The starting design was a 92-residue helical minibinder directed against an HxlR-family transcriptional regulator from Ferroglobus. It rested on the target mainly through its second and third helices, with the second spanning both helical and strand surfaces. Structures and binding outcomes alike were predictions, drawn from modelled interfaces rather than from measurements.

Target sequence: MNTTKPFSIAAEILAKKWSLIIVHLLIDGEKRFSELEKSIKDISPKVLSLTLFTLQKYGIVEREVETTSPIKVKYKLTEKGRELAKIVEEIREWSERWSNF

Starting binder: MSLKELARLYLKVFKSGDEEGMDELIELLGQEAAMEYVRKKEENGEEVDEEEIKELISKAFSIAEIYYSGKFSEEDEEEAEEVIKEIIEIIQ

Folding the sequences together gives this model.
Amino acid sequence: MNTTKPFSIAAEILAKKWSLIIVHLLIDGEKRFSELEKSIKDISPKVLSLTLFTLQKYGIVEREVETTSPIKVKYKLTEKGRELAKIVEEIREWSERWSNF
Amino acid sequence: MSLKELARLYLKVFKSGDEEGMDELIELLGQEAAMEYVRKKEENGEEVDEEEIKELISKAFSIAEIYYSGKFSEEDEEEAEEVIKEIIEIIQ
Repeated sequence: MNTTKPFSIAAEILAKKWSLIIVHLLIDGEKRFSELEKSIKDISPKVLSLTLFTLQKYGIVEREVETTSPIKVKYKLTEKGRELAKIVEEIREWSERWSNF
Repeated sequence: MSLKELARLYLKVFKSGDEEGMDELIELLGQEAAMEYVRKKEENGEEVDEEEIKELISKAFSIAEIYYSGKFSEEDEEEAEEVIKEIIEIIQ
């Protein structure tokens, strides 16, 4: 029996450096691509886009496009993404508890 | 939105020299191209190559380099059109 298979999707999501932060930032509501970029120090727009694509591919976020002028691209958590966000919050709290050691 | 509609909208914005919305449009182009690539792989029962996704998104962002060169010349427009054609060819 392969004990690693249940972790495959989670490993792909969590291996992206910024996945946890992006999920965390979306807890309070949808955000534009530009808002996410400004909120994450040192992320390039290419890396942000690649990470959002992975999150979207696995059903964690969804994209909404307003084709007005200017065009607006927004991201929000899906229901599946909100479940992941609870786990992300526990990870963040754990990290904070150990950050002073 | 179809990639054809997106490409036409992109060229319109690029030609106008309107910087507002260009970053969003470039990001949207890369995302729609990558999603279409994945959709076609899934339809054919083929595995997705993550390097192809990376290349599609990177090609879309290479258009930003052309756009923010600040020239908006016919040569820049033609170069951006070639990148869009390359993206479409990868997806087929």

Binder residues A34, M35, V38 and I53 gathered around target F53, while binder E24 and E32 formed salt bridges with target R32 and R63, respectively. Each mutant was compared with the baseline, the best design up to that point.

The first mutant combined G21V, E27W and M35F. G21 had grazed target P70 and I71, E27 had contacted target F33 and hydrogen-bonded to S49 and Y75, and M35 had lain on target F53. The combination came out behind in the prediction. W27 reached target P45 and F35 reached target Q56 and K57, but the added bulk may not have repaid the lost glutamate hydrogen bonds.

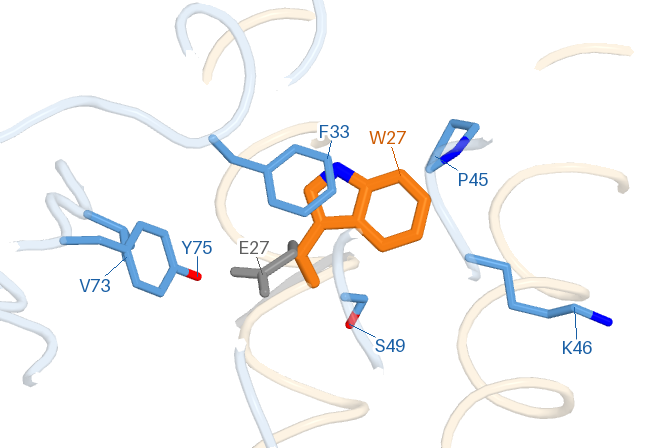
E27W with target F33, P45, K46, S49, V73 and Y75, showing the old side chain in gray, the new in orange and the target in blue. The close-ups each come from a single predicted structure, whose polar contacts are dashed; some don't hold up in repeat predictions, and the text doesn't count them.

Q31L and F61E replaced a hydrogen-bonding partner of target S49 and Q56 and a ring lying on target P45, K46 and S49. Computed binding went down sharply. The mutant could not be placed reliably, perhaps because leucine cannot satisfy polar partners, although F61E may have shared the blame.

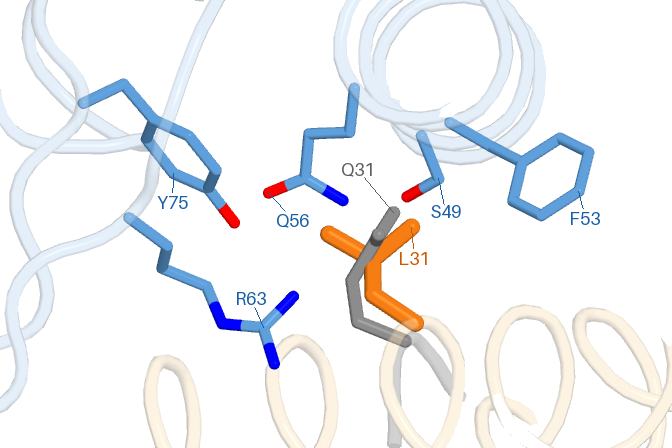
Q31L with target S49, F53, Q56, R63 and Y75.

A34L and K54R altered residues touching target F53 and L50, respectively. The pair was computed to be unfavorable. L34 still met target F53, but binder M35 and I53 no longer did, suggesting crowding, and R54 found no lasting partner.

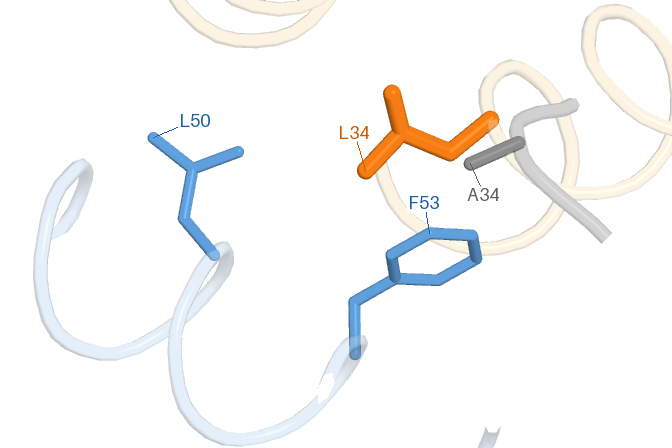
A34L with target L50 and F53.

G21I and A34V enlarged the small residues beside target P70 and I71 and against target F53. This mutant fell far behind in the prediction. No dependable binding mode emerged, possibly because branched side chains lacked room at one or both sites.

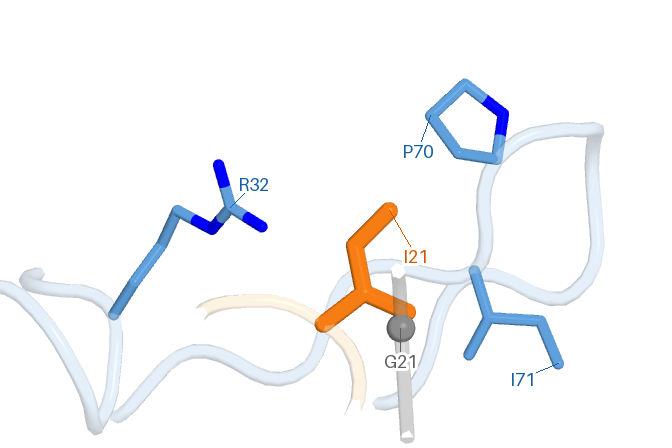
G21I with target R32, P70 and I71.

V13A changed a residue without a stable target contact, and L28Y one that rested on target V65. Computed binding went up, and both edits were kept. Y28 retained that contact, added target I71 and made a backbone hydrogen bond with target R63. Broader coverage of this surface was a plausible cause, though it was not tested apart from V13A.

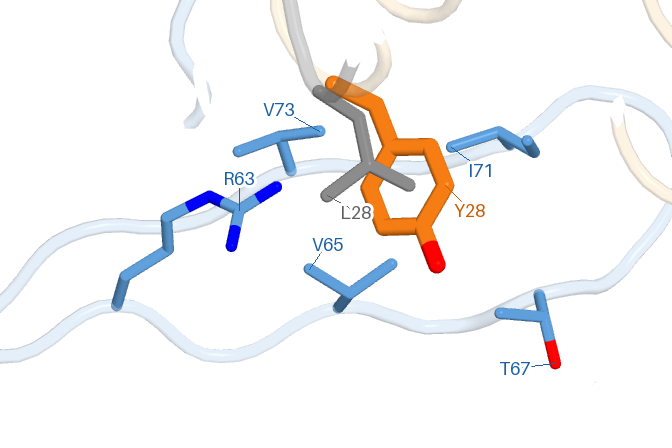
L28Y with target R63, V65, T67, I71 and V73.

Next came L25V, Y28A and Q31E. L25 had touched target I71, Y28 target R63, V65 and I71, and Q31 target S49, F53, Q56 and R63. The mutant came out ahead in the prediction and became the baseline. E31 formed a salt bridge with target R63 and hydrogen bonds with Q56 and Y75, while A28 lay against R63 and V25 only brushed the target. A carboxylate probably suited this cluster of hydrogen-bond donors, and the tyrosine at 28 was evidently not essential.

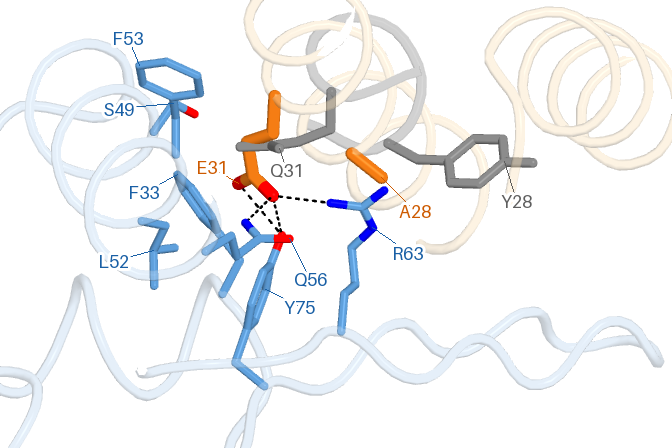
Q31E and Y28A with target F33, S49, L52, F53, Q56, R63 and Y75.

E20Y and M35Y replaced a salt-bridge partner of target R32 and a flexible chain now spanning target F53, Q56 and K57. They were computed to be strongly unfavorable. With the binder's position uncertain, lost charge pairing and an oversized ring both remained possible causes.

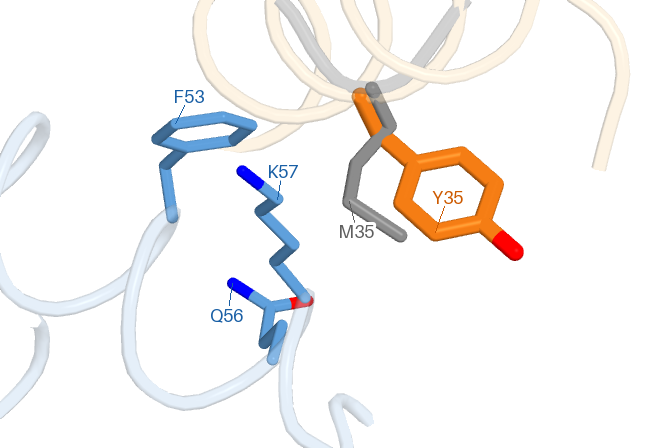
M35Y laid onto the earlier design's pose, with target F53, Q56 and K57.

In the E24V and E27M mutant, the first glutamate had been bound to target R32 and the V73 backbone, and the second had touched target F33. Computed binding went down. M27 kept its contact and V24 met target I71 and V73, but both E24 and E20 salt bridges to R32 were gone. Greasy contact seemed a poor substitute for this polar anchor.

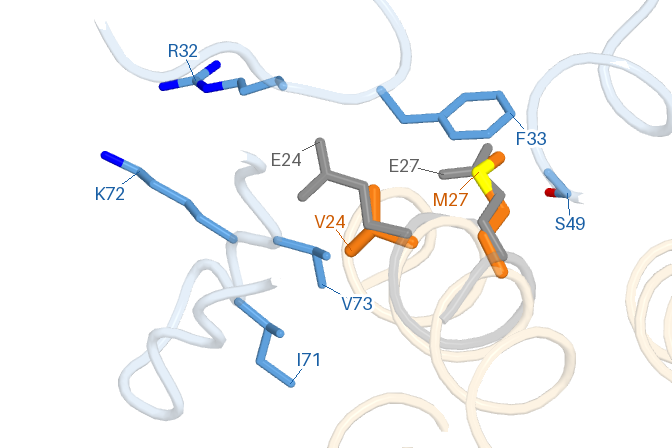
E24V and E27M with target R32, F33, S49, I71, K72 and V73.

G21D and A28S put polar groups where the binder had skimmed target I71 and leaned on target R63. The prediction placed this mutant far behind. It yielded no trustworthy arrangement, perhaps reflecting the cost of burying polar groups without partners.

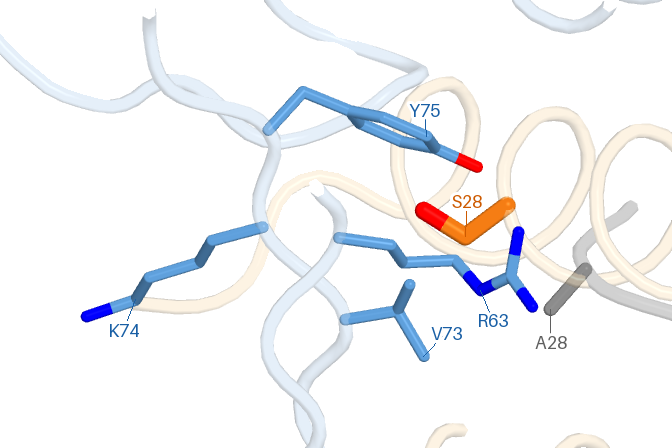
A28S laid onto the earlier design's pose, with target R63, V73, K74 and Y75.

A34W and I53T changed two neighbors of target F53. Computed binding dropped steeply. W34 reached target L50 as well, but T53 lost contact and binder M35, K54 and I57 each shed one. The indole may have wedged the surfaces apart while threonine weakened the hydrophobic cover.

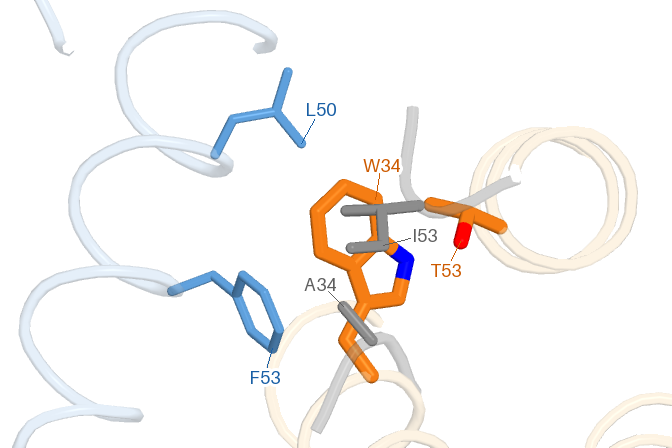
A34W and I53T with target L50 and F53.

E27F and I57F introduced rings at positions touching target F33 and target S49 and L50, respectively. The pair was computed to be favorable and was carried forward. F27 spread over target F33, P45, K46 and S49, with a backbone hydrogen bond to S49, and F57 covered target L50 and F53. Both appeared to fill largely nonpolar surface, though their contributions could not be separated.

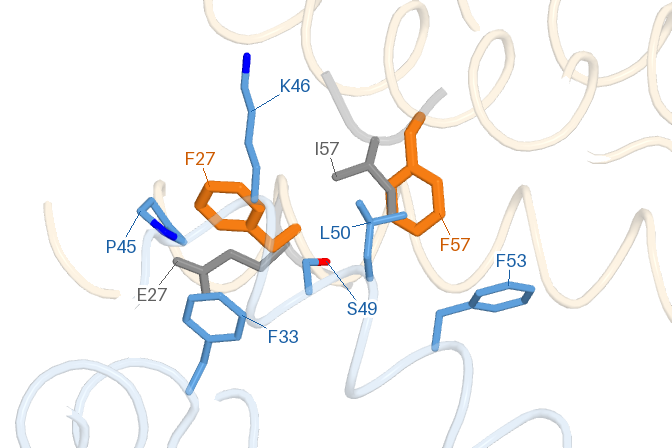
E27F and I57F with target F33, P45, K46, S49, L50 and F53.

F61Q removed a ring that by then touched only target K46, and E78K changed a residue off the interface. Computed binding held level, so the baseline stayed. Neither new residue engaged the target, suggesting that F61 contributed little at this stage.

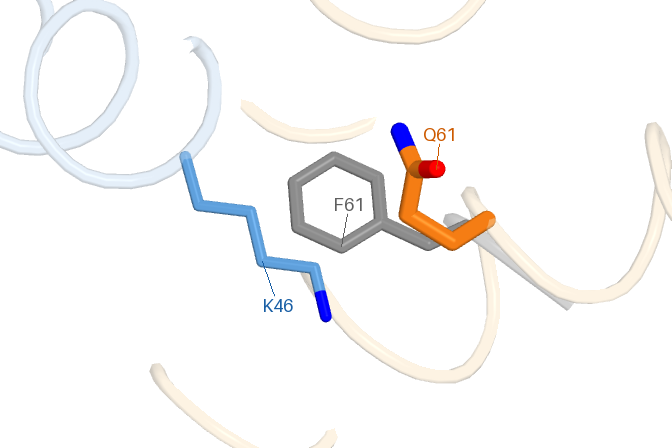
F61Q with target K46.

M35L, at the contact with target F53, Q56 and K57, was paired with D76V, which lay away from the target. This mutant came out ahead in the prediction, and both edits joined the baseline. L35 kept the same partners and V76 had none, so the contacts did not explain the gain.

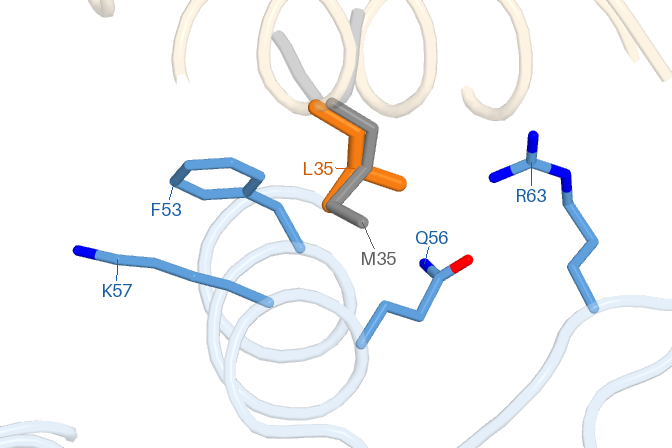
M35L with target F53, Q56, K57 and R63.

K41R and Y68K involved residues with no persistent target contact. They were computed to be neutral and were not retained. Their replacements likewise stayed clear of the interface.

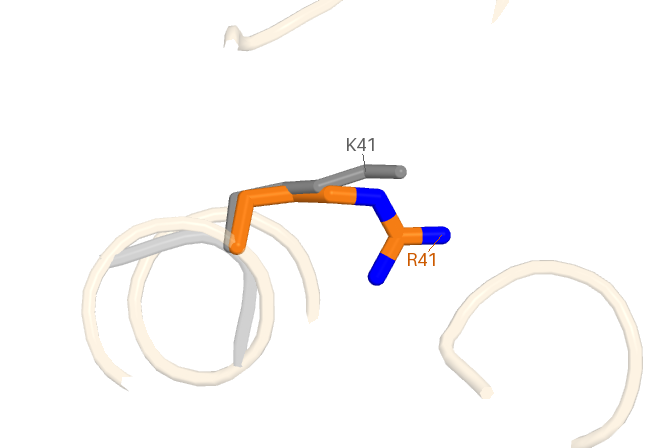
K41R, with no target residue close enough to be drawn.

K12L removed a hydrogen bond to the backbone of target T67, and K54E changed a lysine that no longer had a partner. The prediction was essentially a tie, leaving the baseline in place. L12 made no contact and E54 only grazed target L50, so the hydrogen bond seemed dispensable.

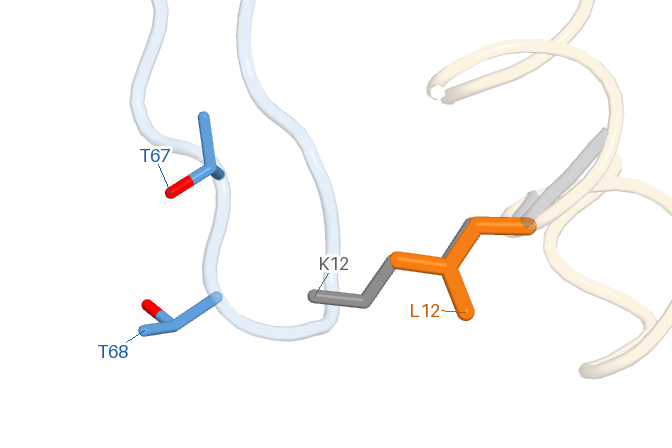
K12L with target T67 and T68.

L9V shortened a side chain on target T67 and I71, alongside K54E and S58D at non-contacting positions. Computed binding scarcely moved, and the edits were dropped. V9 kept only I71, while both acids paired with target K46. These probably exposed salt bridges may have gained little over contact with water.

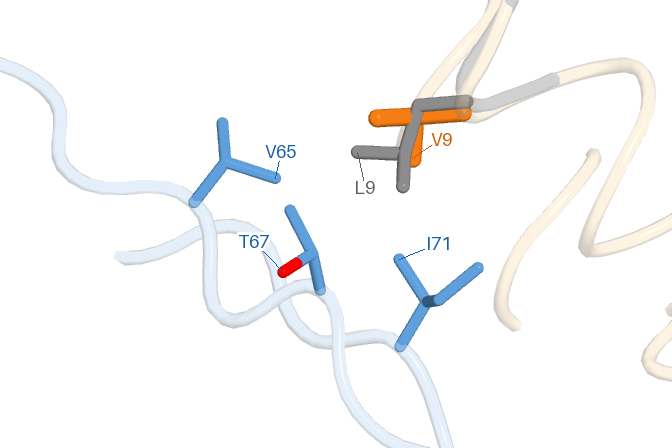
L9V with target V65, T67 and I71.

The same L9V edit, at target T67 and I71, was then combined with S69N, off the interface. This mutant also drew level in the prediction and was set aside. V9 again held only I71 and N69 touched nothing, implying that the leucine's extra reach mattered little.

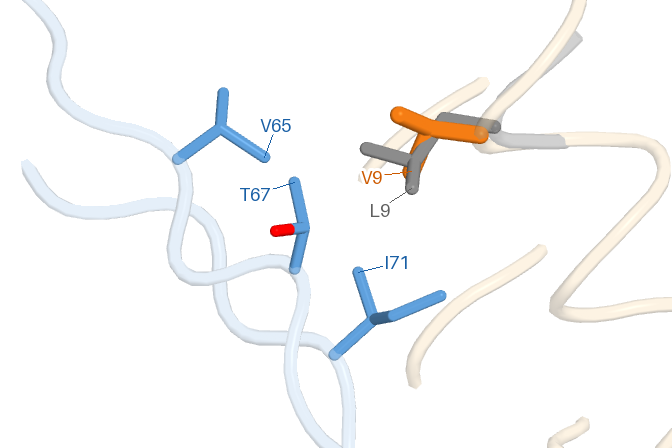
L9V with target V65, T67 and I71.

M1F changed the terminal residue on target V65, and F27T the ring over target F33, P45, K46 and S49. The result was computed to be unfavorable. F1 added target T67, but T27 no longer reached P45 or K46, and that lost coverage was the likelier cause.

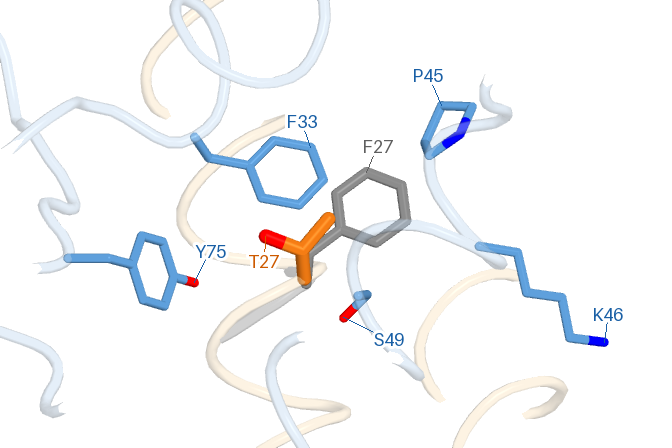
F27T with target F33, P45, K46, S49 and Y75.

E24N and A34V altered the glutamate now contacting target R32, F33, S34 and V73, and the alanine against target F53. Computed binding went down by a wide margin. N24 hydrogen-bonded to the target I71 backbone but lost R32 and S34, and binder F27 lost its hydrogen bond to target S49. The shorter, neutral amide probably weakened the anchor, although V34, still on F53, may also have contributed.

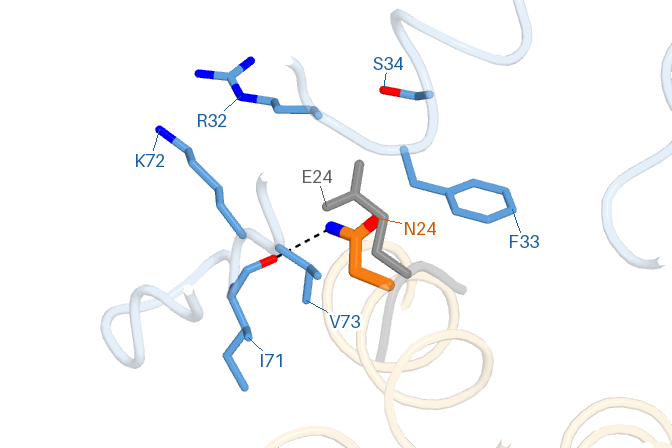
E24N with target R32, F33, S34, I71, K72 and V73.

The best design overall was therefore the baseline established by M35L and D76V, which also carried V13A, L25V, E27F, L28A, Q31E and I57F relative to the start. It came out far ahead of the starting design in the prediction, with a confidently modelled interface.

Final binder: MSLKELARLYLKAFKSGDEEGMDEVIFALGEEAALEYVRKKEENGEEVDEEEIKELFSKAFSIAEIYYSGKFSEEVEEEAEEVIKEIIEIIQ

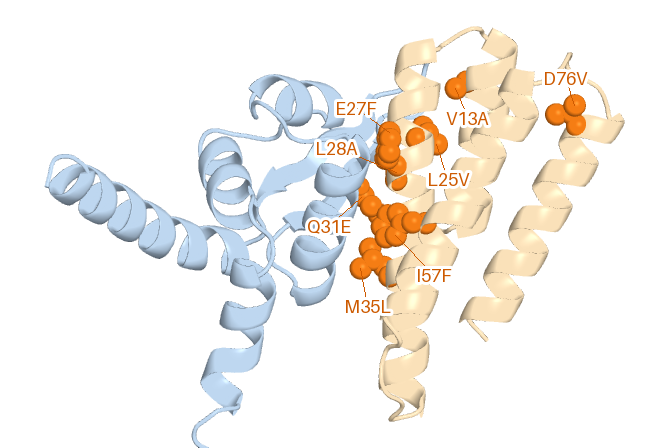
The final complex, with the target in pale blue, the binder in pale orange and side chains that differ from the start as orange spheres.

Taken together, the predictions favored two acidic anchors on the binder's second helix: E24 against target R32, S34 and the V73 backbone, and E31 against target R63, S49, Q56 and Y75. Between them they favored phenylalanine at 27, covering target F33 and P45. Target F53 was best served by a close hydrophobic rim of binder A34, L35, V38, I53 and F57. Alanine sufficed at binder position 28, while edits at 9, 12 and 61 were tolerated late in the series, and extra salt bridges to target K46 brought no computed benefit.

Because edits came in groups, the cautions remained inferences. The predictions disfavored every mutant that replaced binder G21, enlarged A34, placed an aromatic ring at 35, removed the charge at 24 or made 31 nonpolar.